# Fitting a nanobody to a helical face of coiled-coil domain-containing protein 58

How does a binder cover a greasy patch that is surrounded by charges? On this helical site of coiled-coil domain-containing protein 58, from a fungus of uncertain classification, methionine, valine and isoleucine lie beside aspartate, glutamate and arginine. Nonpolar side chains benefit from being hidden from water, while charged ones are costly to bury without a partner.

The target sequence: MAEKELNQNTCFNFSFFKDMMKELRRVDDNIVPRLNSTDTHSEAACADFFKQLSSAYAKRENAINYCLKTMDNVIETKYKKLQEDPDDYDTQSSLYSDESKRRMVANELMVEDIVRERTLQVFKSKCRIFDTSSLTIKS

The starting binder, a 117-residue nanobody: EVQLVESGGGLVQPGGSLRLSCAASGGTFSIDIMGWFRQAPGKEREFVAAILLSNGRTAYADSVKGRFTISADNSKNTAYLQMNSLKPEDTAVYYCAKAEGSSLFDWGQGTLVTVSS

Structure prediction before any mutation:
């Protein structure tokens, strides 16, 4: 757990970030075999499964939003530095790189929308007795 | 094993258009999400667009919104990327990707799109 800690450096390491998201998306990746091994005629079993999905989604959302906020703080600081010294070419170059990496992390929110919708469709198709209309998985 | 075959790349002038295709072939594969990623020389691979085949919901990277359109033909297991108003910064190898159990990933060698005058 500590080895995969999110911080400023790891947020800007997109390979690290992608690997972490892949791990956190394991429930979505394995949705079909996990539901096939679940008693989907049991409302209690379906409710427990749905709780696992909700927990996974909250973790992924928190990770993405944490990195976006952290990246925005760094980018803002560099913009201010560049306003004071417009000829700081090292800061110009690193700012361009940082904005590119932020865009790649932000794209993970768009990927999340599609992945979550697919997962919920599969879940609803198997857990037909479970009413998800009163429950919302935060995107 | 399912294979993804990209096609439609080429050389185009700025402001031009191209249409990429990605056909899935194979006996037992079920494709729920298809998408496109691209990689320019010396840069990291980045997300371009995705479509959920069941209902047609789409997602786009901010850099291509309004210019690129992803669509699908479920009867052919094929996704398309219509790229309009192309810019030199769109130059990249474009990779088709799919969701299959484990995660979204690309498949095959990609198709090169070059935008230059």
């Amino acid at each position: 757990m500590a080895e995969k800690e999110l911080n400023q450096n790891t947020c800007f390491n997109f390979s690290f970030f992608k690997d972490m998201m892949k791990e956190l998306r394991r429930v979505d990746d394995n949705i079909v075999p996990r539901l096939n091994s679940t008693d989907t005629h049991s409302e209690a079993a379906c409710a427990d499964f749905f709780k696992q999905l909700s927990s996974a989604y909250a973790k992924r959302e928190n990770a993405i939003n944490y990195c976006l906020k952290t990246m925005d703080n760094v980018i803002e600081t560099k913009y201010k530095k560049l306003q004071e010294d417009p000829d700081d070419y090292d800061t110009q170059s690193s700012l361009y790189s940082d904005e590119s990496k932020r865009r790649m992390v932000a794209n993970e929110l768009m990927v999340e929308d599609i992945v979550r919708e697919r997962t919920l469709q599969v879940f609803k198709s198997k857990c037909r007795i479970f009413d998800t209309s009163s429950l919302t998985i935060k995107s | 094993e399912v294979q993804l075959v990209e096609s439609g790349g080429g050389l185009v002038q700025p402001g031009g258009s191209l249409r990429l295709s990605c056909a899935a072939s194979g006996g037992t594969f079920s494709i729920d999400i298809m998408g496109w990623f691209r990689q320019a020389p010396g840069k990291e691979r980045e997300f371009v667009a995705a479509i959920l085949l069941s209902n047609g919901r789409t997602a786009y990277a901010d850099s291509v919104k309004g210019r690129f359109t992803i669509s699908a033909d479920n009867s052919k297991n094929t996704a398309y990327l219509q790229m309009n108003s192309l810019k030199p910064e769109d130059t990249a190898v474009y990779y088709c990707a799919k969701a299959e159990g484990s995660s979204l990933f690309d498949w095959g060698q990609g198709t090169l799109v070059t935008v230059s005058s």

Every structure and every change in binding described here is a computed prediction, with no measurement behind it. Numbering is sequential along each chain and follows no antibody scheme.

In the starting model, the binder's CDR1 and CDR2 loops gather around target Ile114, Glu117 and Arg118, while its framework meets the stretch from target Tyr96 to Val111. Each round makes one substitution in the baseline, the best design so far.

## Round 1: D32W

Binder Asp32, in CDR1, rests against target Arg118 and forms a salt bridge with it. How does D32W compare with the baseline in affinity?

It is predicted to fall short. The model cannot place this variant reliably. Tryptophan can stack against arginine, but here that probably fails to make up for the lost charge pairing.

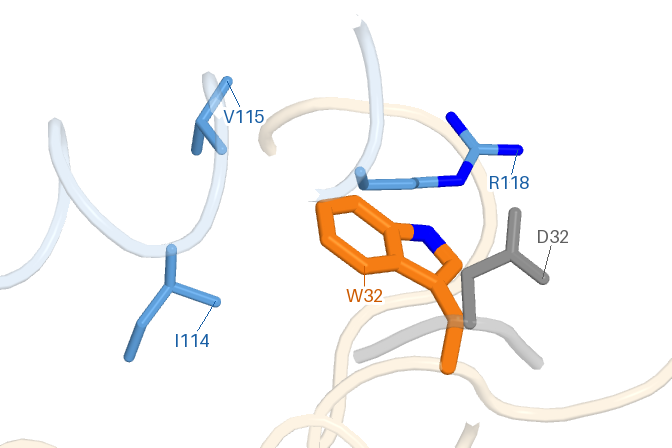
D32W beside target Ile114, Val115 and Arg118, with the old side chain in gray, the new one in orange and target residues in blue. The close-ups each come from a single predicted structure, whose polar contacts are dashed; the text counts only contacts that most of the models share.

## Round 2: L52G

In CDR2, binder Leu52 lies against target Ile114, Glu117 and Arg118. Would L52G compromise the binder's hold?

Yes, the computed hold weakens, and no dependable pose emerges. Glycine removes the side chain altogether, which likely uncovers Ile114 and the carbon stems of its charged neighbors. It may also loosen the loop.

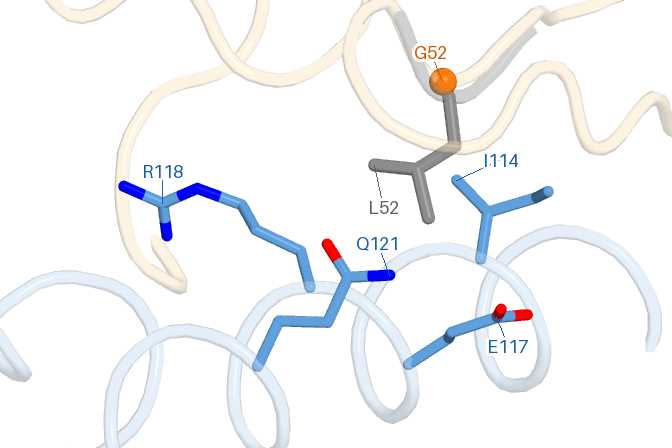
L52G laid onto the earlier design's pose, with target Ile114, Glu117, Arg118 and Gln121.

## Round 3: I33E

Binder Ile33, in CDR1, nestles against target Ile114, Val115 and Arg118. Does I33E reduce affinity?

Yes, predicted affinity drops. The variant's placement is uncertain. Although glutamate could in principle pair with Arg118, it would bring a charge up against two nonpolar side chains, probably a poor trade.

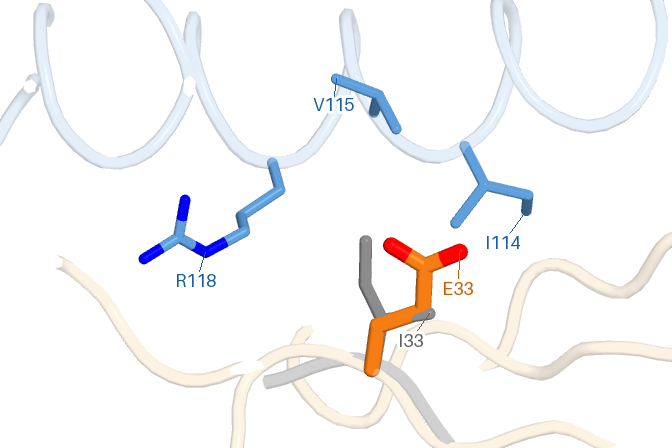
I33E superimposed on the earlier pose, near target Ile114, Val115 and Arg118.

## Round 4: I33S

I33S puts a small, neutral serine where the same isoleucine meets target Ile114, Val115 and Arg118. Is binding tighter, looser or the same?

Looser, the prediction says, with no trustworthy arrangement to inspect. Since serine loses without adding a charge, the problem it shares with glutamate may be the loss of isoleucine's nonpolar bulk.

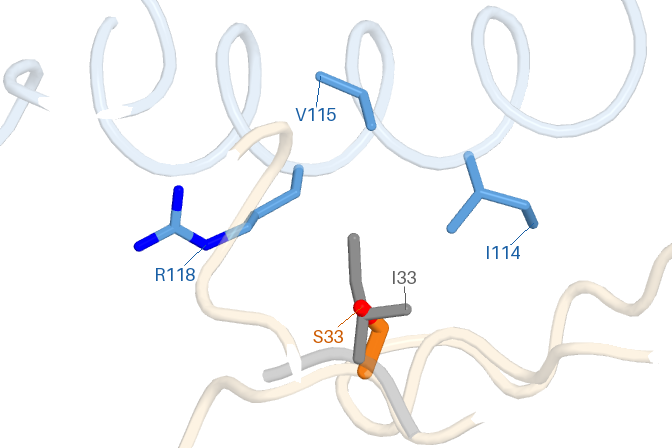
I33S overlaid on the earlier pose, with target Ile114, Val115 and Arg118.

## Round 5: L52I

L52I swaps the binder leucine touching target Ile114, Glu117 and Arg118 for its isomer. Is binding preserved?

No, modelled binding is reduced, and the new contacts remain unresolved. Isoleucine is just as greasy but branches closer to the backbone. Together with the glycine result, this suggests that the position depends on shape as well as bulk.

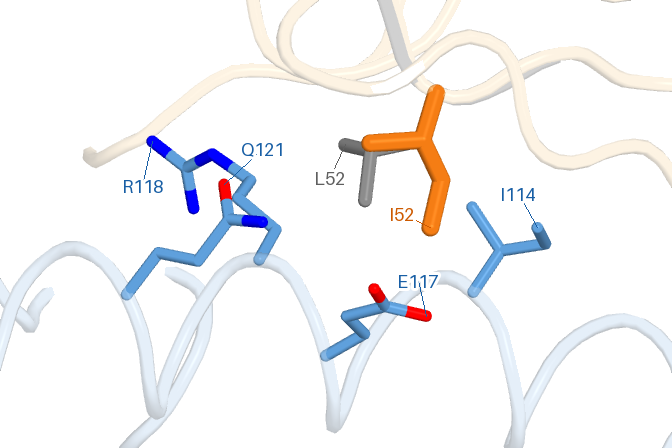
L52I placed on the earlier pose, among target Ile114, Glu117, Arg118 and Gln121.

## Round 6: R57H

Binder Arg57, in CDR2, forms salt bridges with target Asp113 and Glu117 and leans on the latter. How does R57H measure up against the baseline?

It is predicted to outperform it by a wide margin, and it becomes the new baseline. His57 hydrogen-bonds to Asp113 and sits against both acidic residues. Exposed salt bridges often contribute little, because water competes for the charges and a long side chain must give up its freedom. A compact ring may supply polar contact and packing at lower cost.

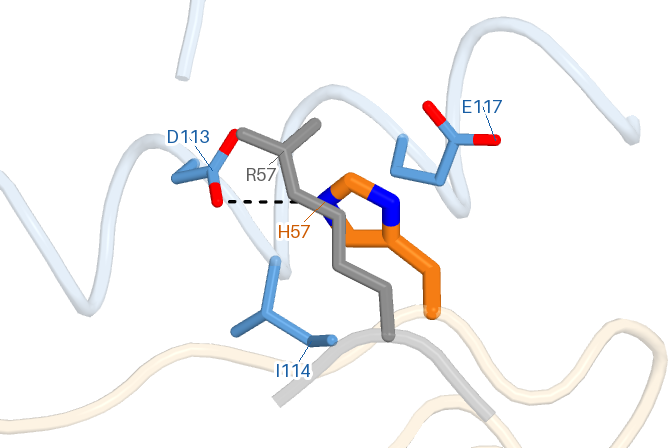
R57H beside target Asp113, Ile114 and Glu117.

## Round 7: A59V

With His57 in place, binder Ala59 in CDR2 touches target Met110. Is A59V likely to weaken the grip?

Yes, a weaker grip is expected. Val59 reaches target Met110, Asp113 and Ile114, but binder Ala50 loses its contact with Ile114. The larger side chain may gain its contacts by disturbing the fit nearby.

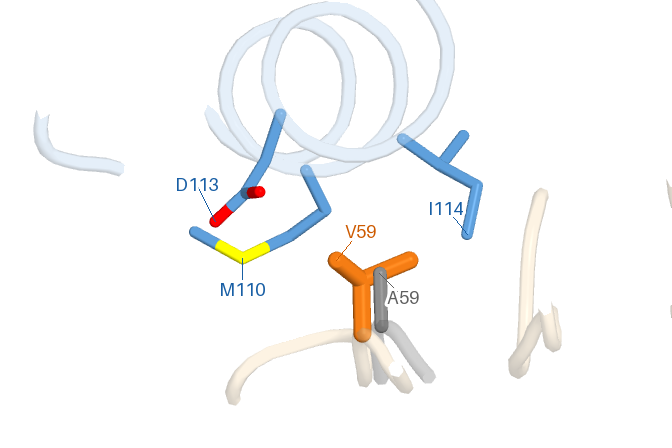
A59V with target Met110, Asp113 and Ile114.

## Round 8: S102Y

Binder Ser102, in CDR3, only grazes target Asp29. Does S102Y lower affinity?

Yes, computed affinity falls sharply. The model settles on no convincing complex, so there are no contacts to explain the loss.

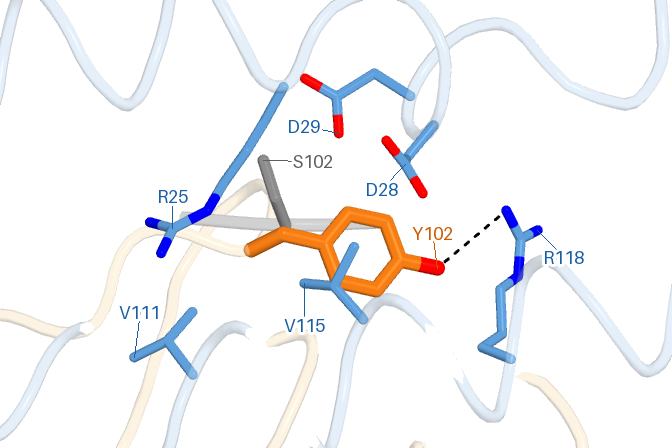
S102Y amid target Arg25, Asp28, Asp29, Val111, Val115 and Arg118.

## Round 9: N55R

Binder Asn55, in CDR2, hydrogen-bonds to target Glu117. What is the verdict on N55R: tighter, looser or unchanged?

Much looser, by prediction, and the binding geometry is unclear. Arginine complements glutamate in charge, but it may be too long to reproduce the hydrogen bond that asparagine makes.

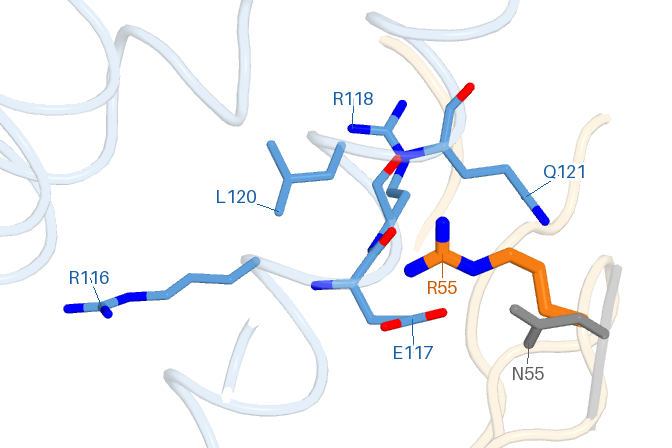
N55R laid onto the earlier pose, near target Arg116, Glu117, Arg118 and Gln121.

## Round 10: G101E

Binder Gly101, in CDR3, brushes target Asp28, Asp29 and Arg118. Does binding hold up with G101E?

No, it is predicted to be greatly reduced. Glu101 presses against Asp29, and binder Ala50 loses touch with target Ile114. Repulsion between the acids is plausible, though any side chain may be awkward at this point in the loop.

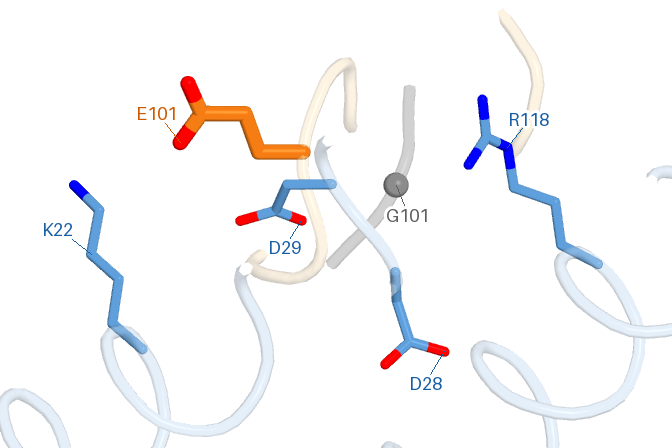
G101E with target Lys22, Asp28, Asp29 and Arg118.

## Round 11: S102W

S102W replaces binder Ser102, with its faint contact to target Asp29, by the largest aromatic side chain. How does its affinity compare with the baseline's?

It comes out ahead in the prediction, making R57H/S102W the baseline. Trp102 covers target Val111, Ile114 and Val115 and makes a backbone hydrogen bond to Asp29. Elsewhere, binder Lys43 gains a hydrogen bond to target Tyr96, and binder Ala59 gains contact with Ile114.

Burying the nonpolar patch probably helps. Because tyrosine fares so badly here, the benefit seems to depend on tryptophan's broad double ring, which aromatic character alone does not replace.

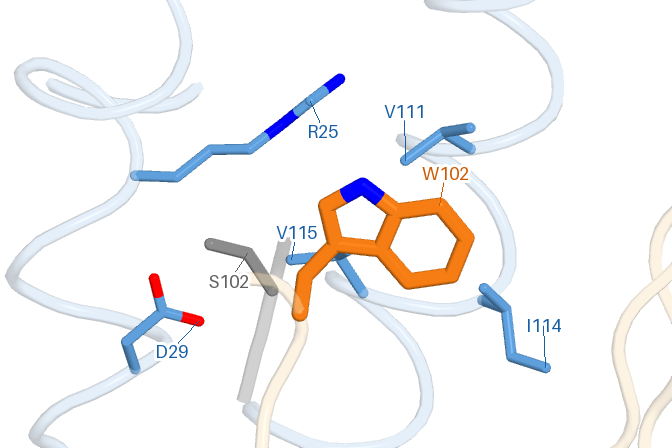
S102W beside target Arg25, Asp29, Val111, Ile114 and Val115.

## Round 12: I33V

In this baseline, binder Ile33 contacts target Ile114 and Arg118. Would I33V, which trims away one carbon, compromise the hold?

Yes, and severely, according to the model, which finds no reliable docking. With glutamate and serine also losing, the likely lesson is that this spot needs isoleucine's full nonpolar reach.

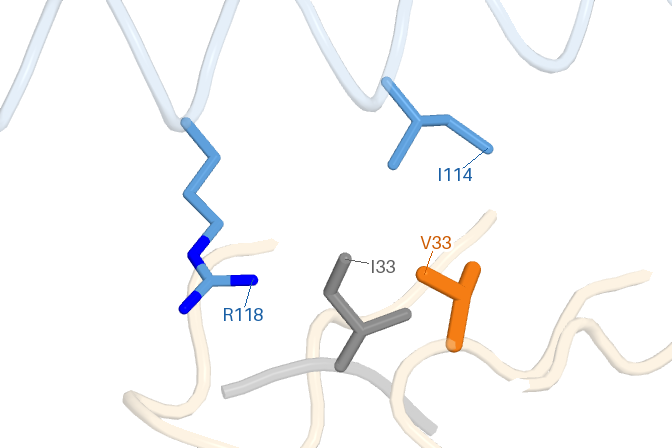
I33V next to target Ile114 and Arg118.

## Round 13: W102R

Binder Trp102 spans target Val111, Ile114 and Val115, with a backbone hydrogen bond to target Asp29. Does W102R cost affinity?

Yes, the predicted cost is large. No well-defined pose results. Any attraction between arginine and Asp29 apparently cannot replace a broad ring over the nonpolar patch.

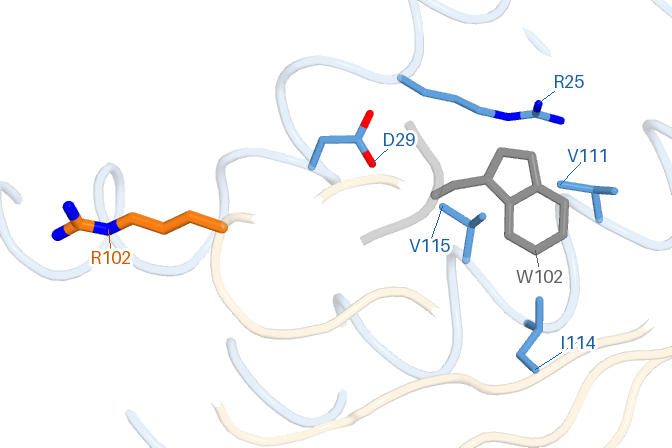
W102R superimposed on the earlier pose, with target Arg25, Asp29, Val111, Ile114 and Val115.

## Round 14: G101I

Binder Gly101 now sits at the very edge of contact with target Asp29 and Arg118. Does G101I leave binding tighter, looser or the same?

Far looser in the calculation, with the binder's position left in doubt. Isoleucine is uncharged, so repulsion cannot explain every loss here. The loop may need glycine's small size or its access to unusual backbone angles.

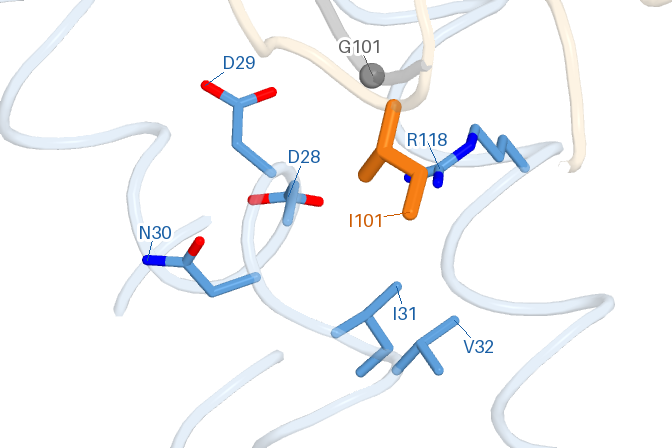
G101I overlaid on the earlier pose, near target Asp28 through Val32 and Arg118.

## Round 15: G101Y

G101Y adds an aromatic ring where that glycine skims target Asp29 and Arg118. Is binding maintained?

No, expected binding falls steeply. Tyr101 does lie against Asp29, but the contact brings no net benefit. Acidic, branched and aromatic replacements all lose, which strengthens the inference that glycine itself matters.

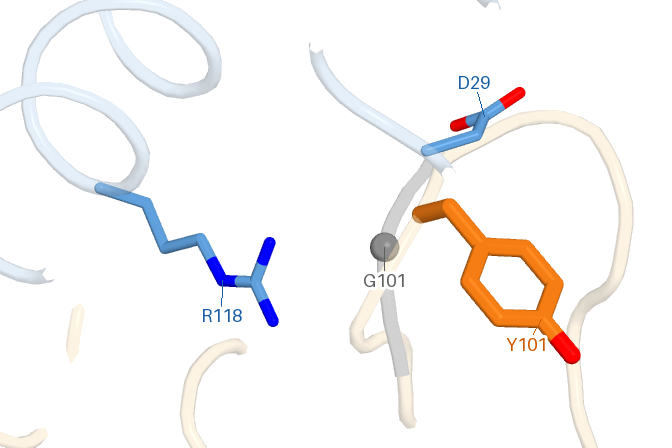
G101Y with target Asp29 and Arg118.

## Round 16: A50I

Binder Ala50, in CDR2, sets its methyl group against target Ile114. Where does A50I stand relative to the baseline?

Far below it in predicted affinity. The complex is too uncertain for contacts to be read. Binder Ile33, Leu52 and Trp102 already crowd around Ile114, so there is probably little room for more bulk.

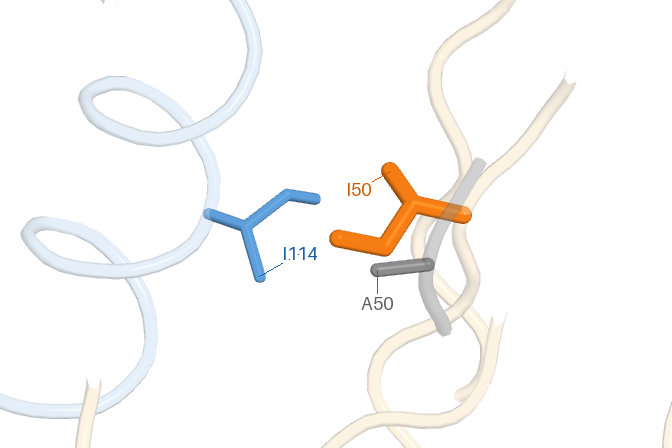
A50I beside target Ile114.

## Round 17: S103R

Binder Ser103, in CDR3, hydrogen-bonds to target Asp29. Would S103R loosen the hold?

Yes, the modelled hold is much weaker, and no clear binding mode appears. As at position 55, a long cation seems a poor replacement for a short side chain that already reaches its acidic partner.

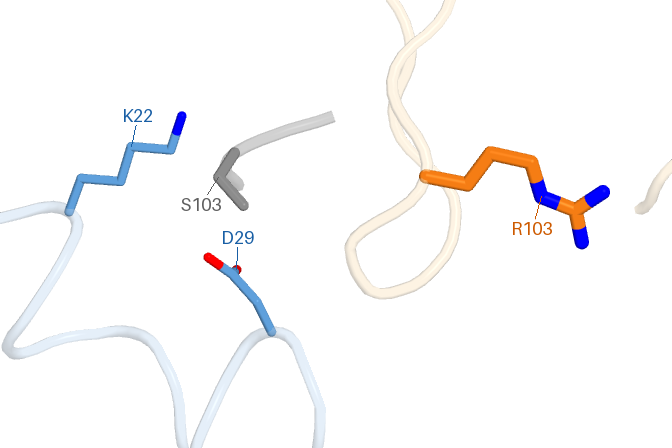
S103R placed on the earlier pose, with target Lys22 and Asp29.

## Round 18: E100F

Binder Glu100, in CDR3, makes only glancing contact with target Arg118. Does E100F diminish affinity?

Yes, predicted affinity drops heavily. The variant has no credible pose, and so slight an original contact does not explain the result. Glutamate might support the loop's shape or attract Arg118 from a distance.

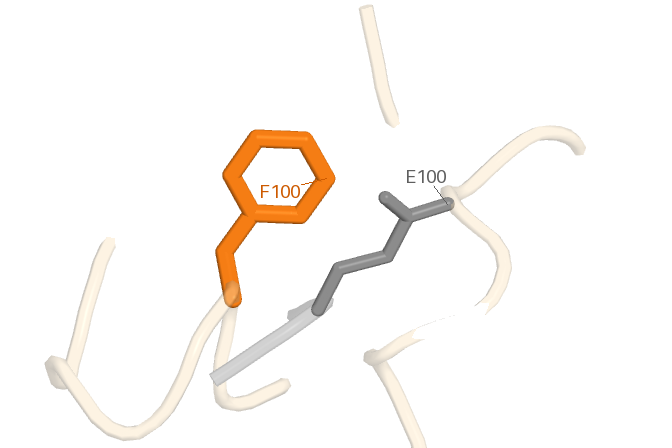
E100F, with no target residue close enough to be drawn.

## The final design: R57H/S102W

The best design carries R57H/S102W. It is predicted to bind far better than the starting nanobody, although confidence in its modelled interface is only moderate.

Its sequence: EVQLVESGGGLVQPGGSLRLSCAASGGTFSIDIMGWFRQAPGKEREFVAAILLSNGHTAYADSVKGRFTISADNSKNTAYLQMNSLKPEDTAVYYCAKAEGWSLFDWGQGTLVTVSS

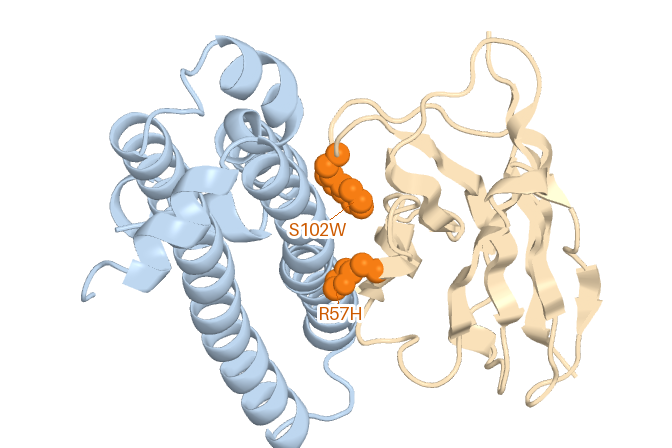
The whole final complex, with the target in pale blue, the binder in pale orange and the substituted His57 and Trp102 side chains as orange spheres.

## What this target wants from a binder

The predictions favor closely fitted nonpolar cover around target Ile114. On the binder, that means isoleucine at 33, leucine at 52, small alanines at 50 and 59, and a tryptophan at 102 that extends over target Val111 and Val115.

At the polar rim, they favor compact hydrogen-bonding side chains: binder His57 for target Asp113, Asn55 for Glu117, and Ser103 for Asp29. Binder Ser54 and the framework residues Lys43, Glu44, Glu46 and Phe47 also make modelled contacts, but no round tests them.

The predictions argue against shrinking or reshaping Ile33 and Leu52, enlarging the alanines, adding a side chain at Gly101, or trading Asp32 or Glu100 for an aromatic ring. They also discourage adding arginine merely because a target acid lies nearby. On this surface, the length and shape of a side chain appear to be better guides than charge alone.